Nanobody design against holo-[acyl-carrier-protein] synthase

The target is holo-[acyl-carrier-protein] synthase from an unclassified Candidatus Bipolaricaulota organism, possibly just one domain of it.

Target sequence: MGHYKGGKAADCPLSRIGVDLVEVKRIHELLERYGDRFLQRFFSPAEVSYALAVPSPLREERLAARFAAKEAFIKALGKTVPLREVQVLKGERGAPSLEFRGKRYPVSLSHTRDLAVAVVLIPPGRSA

Starting nanobody: QVQLQESGGGLVQAGGSLRLSCAASGTIVSSYLMGWYRQAPGKQREWVAGIFSNGNTFYADFVKGRFTISRDNAKNTVFLQMNSLKPEDTAVYYCNRVSLTRSGGDEPWGKGTQVTVSS

Modelled complex:
């Protein structure tokens, strides 16, 4: 894949980074087509509650941000896992964090009404 | 046309229990994501609990562990069992089909049922 800048790939203790972009319209379309089965398949109960606490279209923005985070995580991890098991949580002071199988990972989220982006970091030396 | 009738509210002391019912007509409760909402005076309506069409349940953070949503498909009725009630739970409680899209339209709301929890 890419090399660590300023160093050799074999000695690079780099964090693994994933990024993903999700269109809010895609989330709207998935909700229309699949209904609550989409929610149940891709989101934890806590994430569904968080999204349903607000009306559309903010609901879709919340879901898009979570979906982007889950996709960014599997890109950083390098393998596919069930997305509902990748949970975005509120951390202390309300900052998001990402949890998978009892481990927490840094995540940053941003969105507009049209697009959500997430960046996930898996620190060096951490096996999945 | 969809009609929803909430009942089972009342005055209860803190720590008490109530069971709310939502009888539906013009829709089949087992075919949709059904939810409970509540609205205290001067506040916006807030989500409380939901039951997916397949029967799995989920809850807002503030009520998990104290409330249980369920349904009886034969009676086309959704329930909310509320235990360990607190004065902060005082509100009018509503049930509805949960609109999942921005074009959910005018979902009819029932009159709700008043829950009042005294200290």

The site is mostly helical, running from target L31 to R59 and mixing polar residues such as D36 and Q40 with nonpolar ones such as V48 and L52. All structures, and all verdicts on binding, are computed rather than measured. Substitutions are always in the binder, which is numbered sequentially rather than by an antibody scheme.

Trial 1. Edited by F52R+Y59F+V98T, the binder is predicted to bind about as strongly, so the starting design remains the running best. In CDR2, R52 trades the ring's packing on target L39 and V48 for a salt bridge to target D36, but sits near the like-charged target R84. Binder S53 and N54 lose their hydrogen bonds, and F59 and T98 make little contact. Gains and losses may cancel.

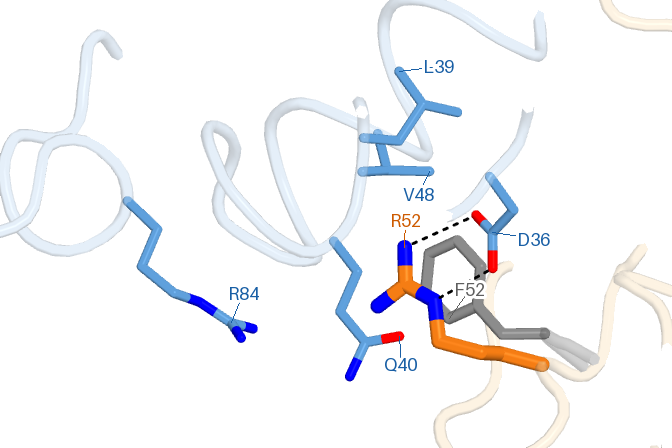
F52R near target D36, Q40 and R84, with the old side chain gray, the new one orange and target residues blue. Dashes in these pictures mark polar contacts in a single prediction; the discussion ignores those that don't recur across predictions.

Trial 2. After F58Y+T101Y+R102T, the binder is expected to bind more loosely, and the set is dropped. In CDR2, Y58 keeps target P45 and V48 but loses S49 and L52, perhaps because its hydroxyl suits this largely nonpolar patch poorly. In CDR3, Y101 loses target L31, and T102 gives up a backbone hydrogen bond to target S56.

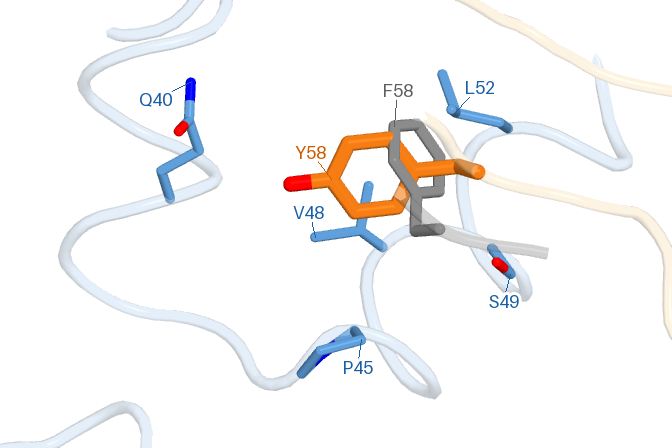
F58Y with target P45, V48, S49 and L52.

Trial 3. Engineered into the running best, S53N+N54R+L100I loosens predicted binding and is not kept. CDR3's I100 shifts from target G35 and D36 to L31 and L39. In CDR2, N53 bonds to target Q40 instead of D36, while R54 and N56 make no hydrogen bond to Q40. Disruption of this polar network is a plausible cost.

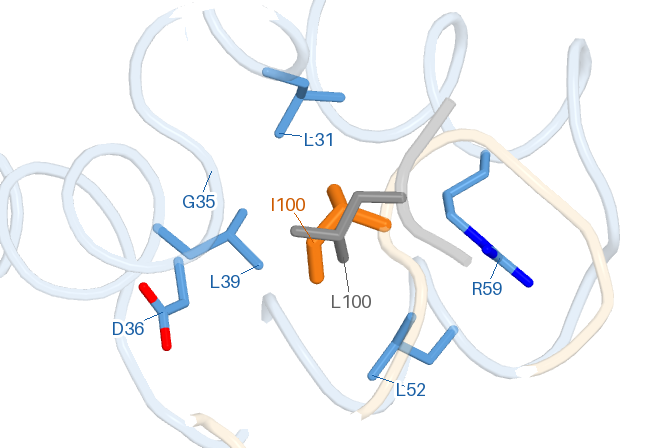
L100I among target L31, G35, D36 and L39.

Trial 4. Predicted affinity after L33F+S99Y+R102F stands below that of the running best, which is retained. CDR1's F33 reaches target L52, but binder F58 and V98 lose that residue, suggesting the ring displaces existing packing. Y99 adds no contact, and F102 rests on target S56 and P57 without the old backbone hydrogen bond.

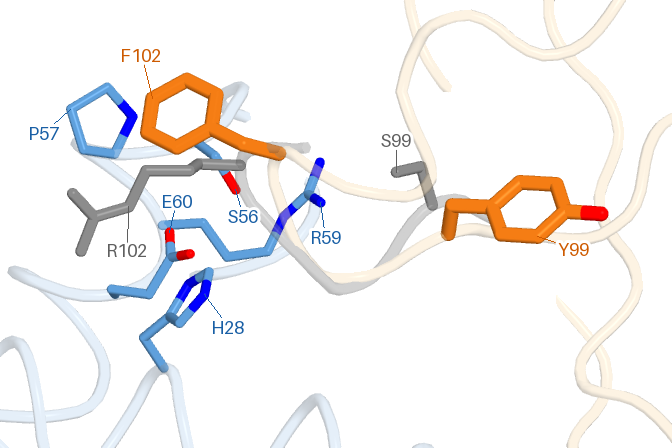
R102F and S99Y near target S56, P57 and R59.

Trial 5. Swap in S53T+L100T+G105R and the binder ends up stronger in the model, becoming the running best. T53 preserves serine's hydrogen bonds to target D36 and adds packing, probably through its extra methyl. T100 lies against target L31 and G35 and forms a backbone-to-backbone hydrogen bond with E32. R105, in CDR3, has no lasting contact. Either threonine could contribute.

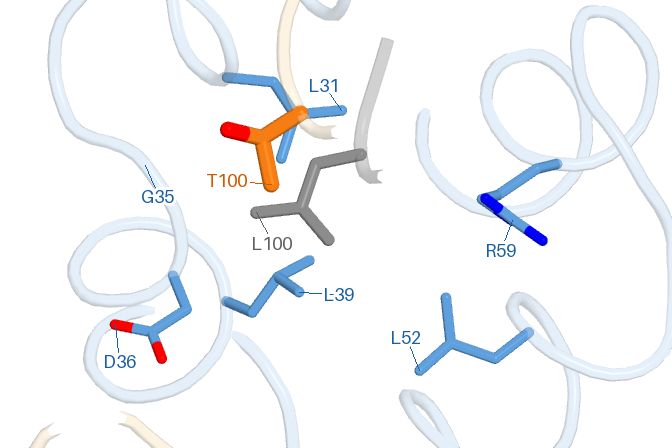
L100T beside target L31, G35 and D36.

Trial 6. N56S+F58L+D106V, when placed in the running best, shifts computed binding unfavorably and is discarded. S56 still hydrogen-bonds to target Q40, and position 106 stays clear of the target. L58 holds target P45 and V48 but exchanges L52 for S49, while binder T100 loses target G35. Leucine may cover the patch less well than the ring.

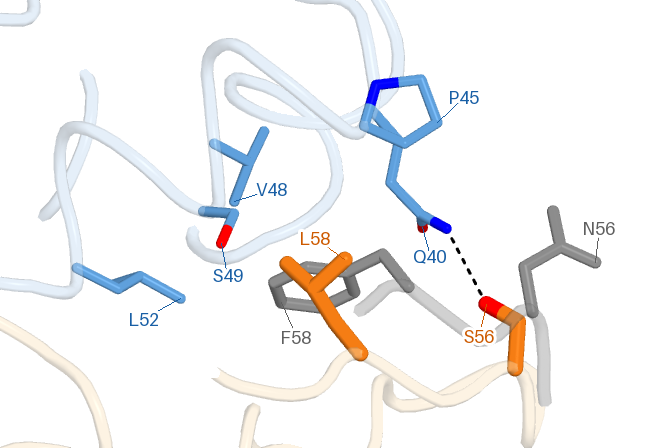
F58L and N56S with target Q40, P45, V48, S49 and L52.

Trial 7. Edited by T53S+F58Y+T100V, the binder is predicted to bind far less strongly, and nothing carries forward. S53 keeps the hydrogen bonds to target D36 but loses the packing, and Y58 again lets go of target L52. V100, though shaped like threonine, lacks the backbone bond to target E32. These small losses may add up.

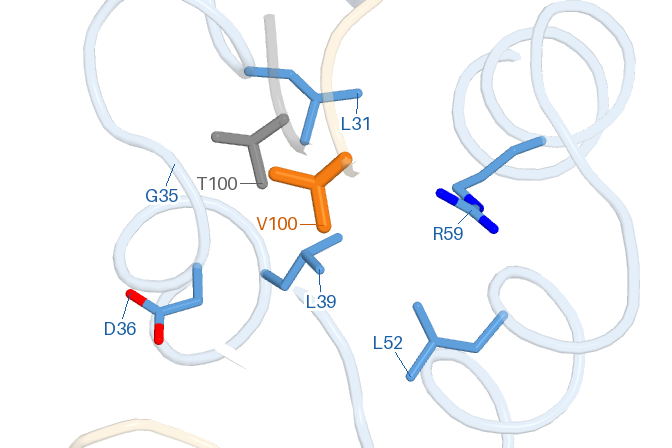
T100V beside target L31, G35 and D36.

Trial 8. After L33S+F52Y+V98W, the modelled binder holds much more loosely, so the running best stands. S33 swaps packing on target D36 for a hydrogen bond, Y52 adds target L39, and CDR3's W98 spreads across target L39, L52 and R59. The interface looks richer, so the contacts do not explain the drop.

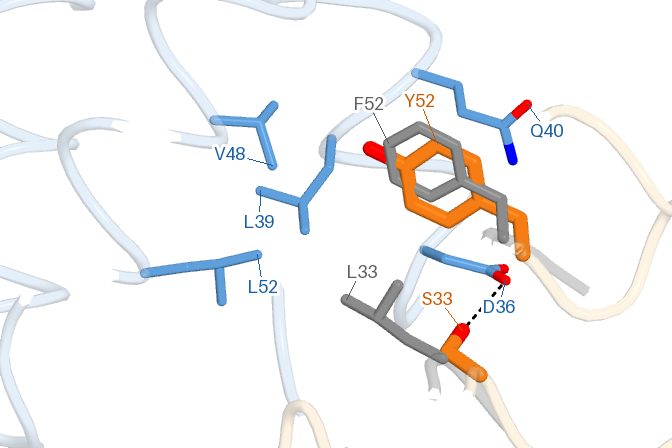
F52Y and L33S near target D36, L39, Q40 and L52.

Trial 9. Engineered into the running best, F58D+S99W+T100R sharply loosens predicted binding and is rejected. The variant cannot be placed reliably on the target, leaving its contacts unknown. Aspartate would bring a charge to the nonpolar patch of target P45, V48 and L52, and the bulky new CDR3 residues could crowd the helix.

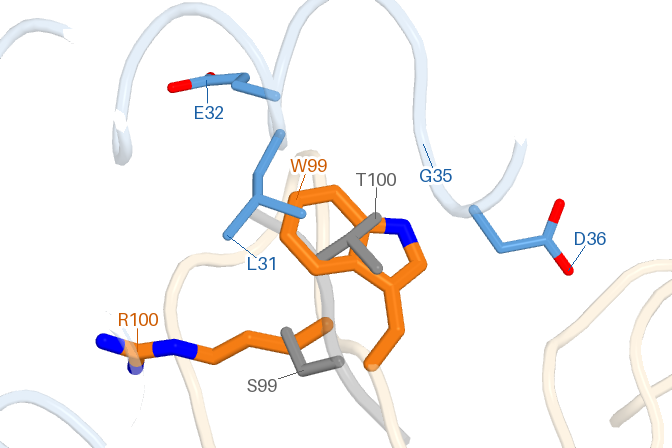
S99W and T100R near target L31, E32, G35 and D36, with the variant laid onto the earlier design's pose.

Trial 10. Predicted affinity after S31R+F58V+T100L stands roughly level with that of the running best, which stays. V58 loses target P45 and L52 and picks up S49. L100 gives up the bond to target E32 but reaches L39, and binder T101 and R102 gain contacts. CDR1's R31 stays off the target. Better CDR3 packing may offset the smaller residue at 58.

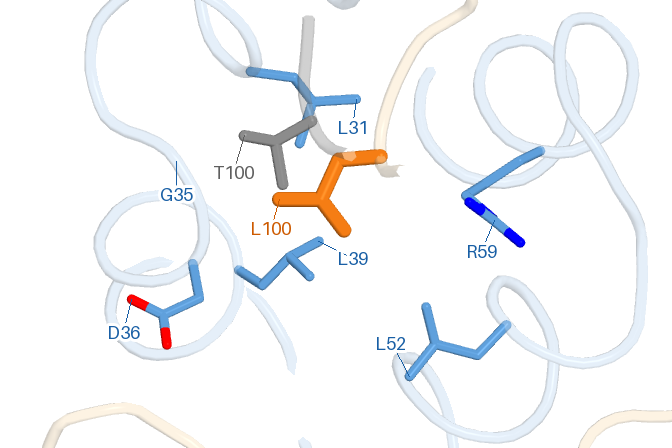
T100L among target L31, G35 and L39.

Trial 11. Swap in Y59E+S99G+T100L and the model gives a stronger binder, the new running best. L100 packs against target L31, D36 and L39, this time with binder F58 intact. G99 makes a backbone hydrogen bond to target R59, which serine was only grazing; glycine's flexibility may help the loop settle. E59, like the tyrosine, only brushes target S49. No substitution can be credited alone.

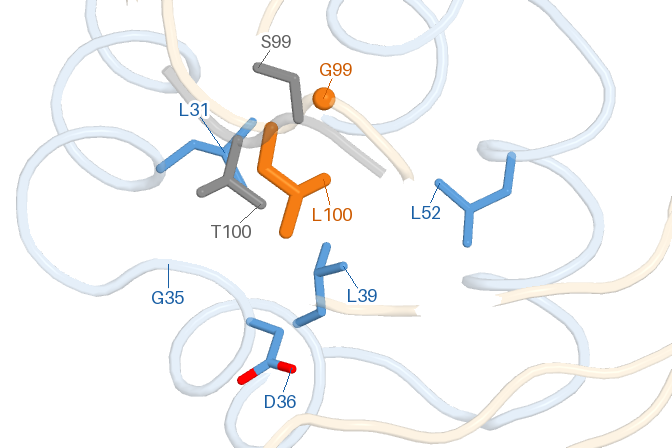
T100L and S99G near target L31, D36 and L39.

Trial 12. F58Y+L100V+E107T, when placed in the running best, shifts predicted binding very unfavorably and is set aside. No dependable complex emerges. CDR3's E107 had no stable contact to lose, so suspicion falls on the pairing shared with trial 7: a hydroxyl at 58 and a valine at 100 that may not reach target L39.

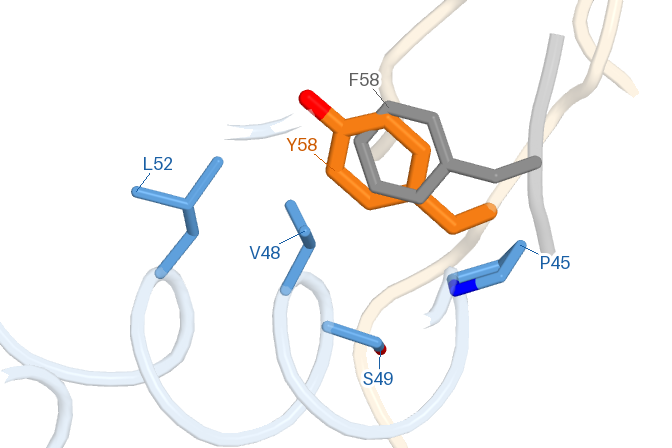
F58Y with target P45, V48, S49 and L52.

Trial 13. Edited by T53I+T101F+R102K, the binder is expected to bind far less strongly, and the set is dropped. I53 keeps its packing and backbone bond to target D36 but has no hydroxyl for the side-chain bond. F101 and K102 lose their hold on target E32. Binder L100 also loses target L31, and framework Y37 its hydrogen bond to the target L52 backbone, suggesting a wider disturbance.

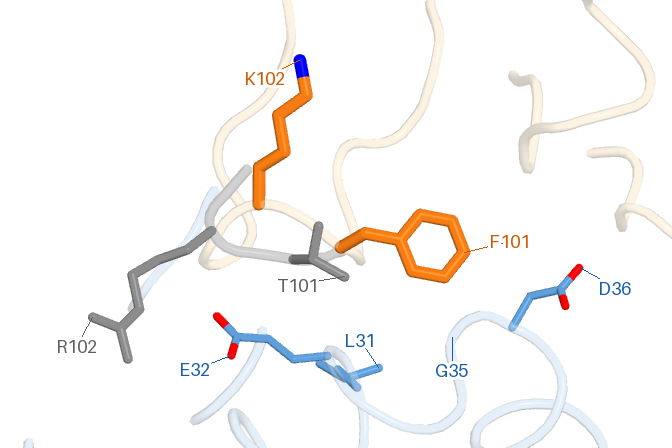
T101F and R102K near target L31 and E32.

Trial 14. After L33I+T101D+R105T, predicted binding is looser, and the running best is unchanged. I33 gains packing on target D36 and L52, and position 105 remains out of contact. D101 scarcely meets target E32, plausibly because the two acids repel, and binder Y37 again loses its bond. New contacts from binder W47, V98 and L100 apparently do not compensate.

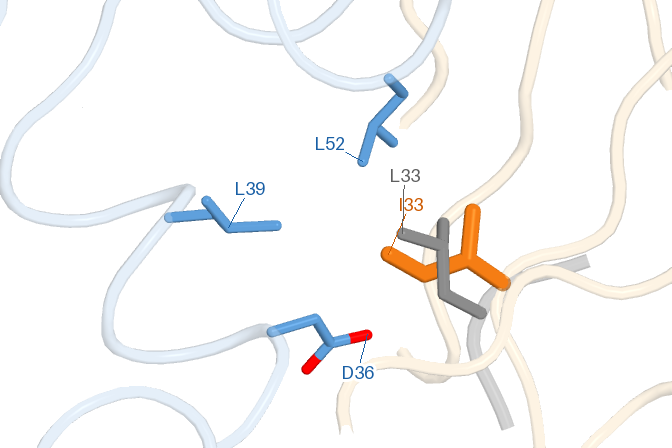
L33I with target D36, L39 and L52.

Trial 15. Engineered into the running best, V98I+R102Q+E107S tightens predicted binding and is carried forward. Binder L33 gains packing on target L52, but I98 only skims target L52 and R59, Q102 loses a backbone bond to target E32, and S107 makes no regular contact. The contacts do little to explain the gain.

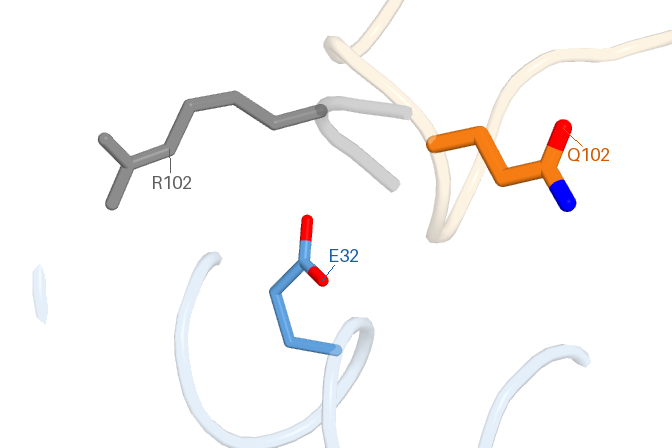
R102Q beside target E32.

Trial 16. Predicted affinity after F52S+F58I+E59L stands far below that of the running best, which is kept. S52 retains target D36 but loses L39, Q40 and V48, while I58 holds only target V48. L59 gains a backbone bond to target S49, probably too little to replace the surface both rings covered.

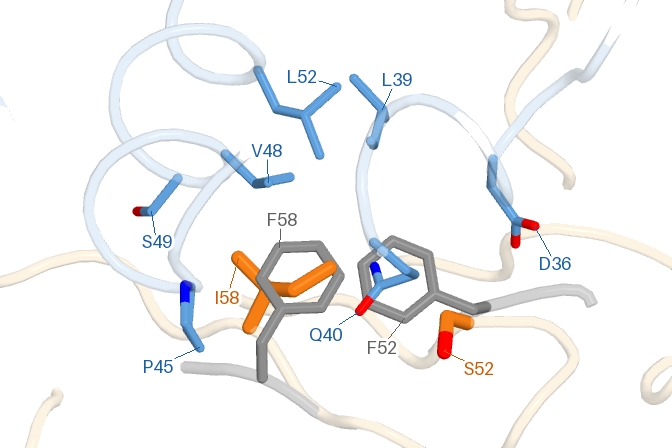
F58I and F52S along target D36, L39, Q40, P45, V48 and L52.

Trial 17. Swap in F52Y+F58Y+D106Y and the binder ends up much weaker in the model, so the set is not kept. Its position on the target is too uncertain to read contacts. Both CDR2 rings gain hydroxyls that may be hard to bury, and tyrosine cannot make the salt bridge that binder D106 now forms with target R59.

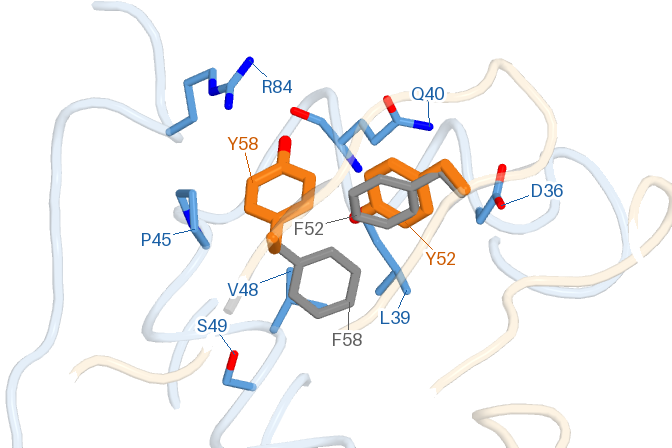
F52Y and F58Y near target D36, Q40, P45 and V48, with the variant laid onto the earlier design's pose.

The best design overall comes from trial 15 and carries S53T+Y59E+V98I+S99G+R102Q+G105R+E107S, with leucine restored at 100. It is predicted to bind far better than the start, with a confidently modelled interface.

Final nanobody: QVQLQESGGGLVQAGGSLRLSCAASGTIVSSYLMGWYRQAPGKQREWVAGIFTNGNTFEADFVKGRFTISRDNAKNTVFLQMNSLKPEDTAVYYCNRIGLTQSGRDSPWGKGTQVTVSS

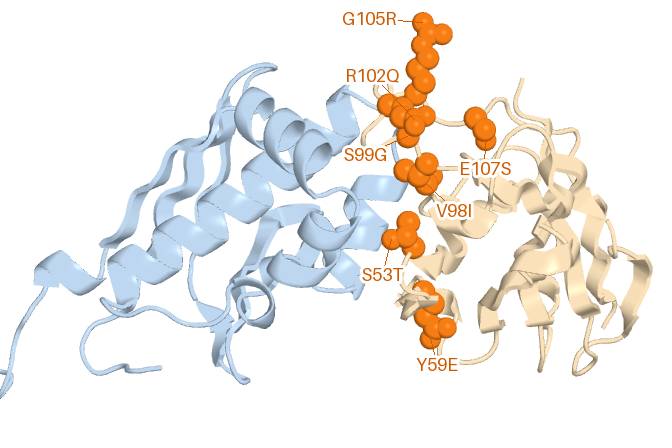
The final complex, target pale blue and binder pale orange, with side chains that differ from the start as orange spheres.

Because substitutions came in sets, preferences at single positions are inferences. The predictions favor phenylalanine at binder 52 and 58, covering the target from D36 to L52 with support from binder L33 and framework Y37 and W47. Around target D36 and Q40 they favor small hydrogen-bonding side chains: threonine at binder 53 and asparagine at 54 and 56. In CDR3 they favor a flexible glycine at 99, leucine at 100 against target L31 and L39 (threonine also serves), threonine at 101 beside target E32, and aspartate at 106 opposite target R59.

The predictions weigh most consistently against tyrosine at binder 58, and also against tyrosine at 52, losing both rings together, valine at 100, large aromatics at 98 or 99, and aromatic or acidic residues at 101. Arginine at 52 and valine at 58 each appear in a set with level predicted binding, so neither ring looks indispensable, but every improving set keeps both.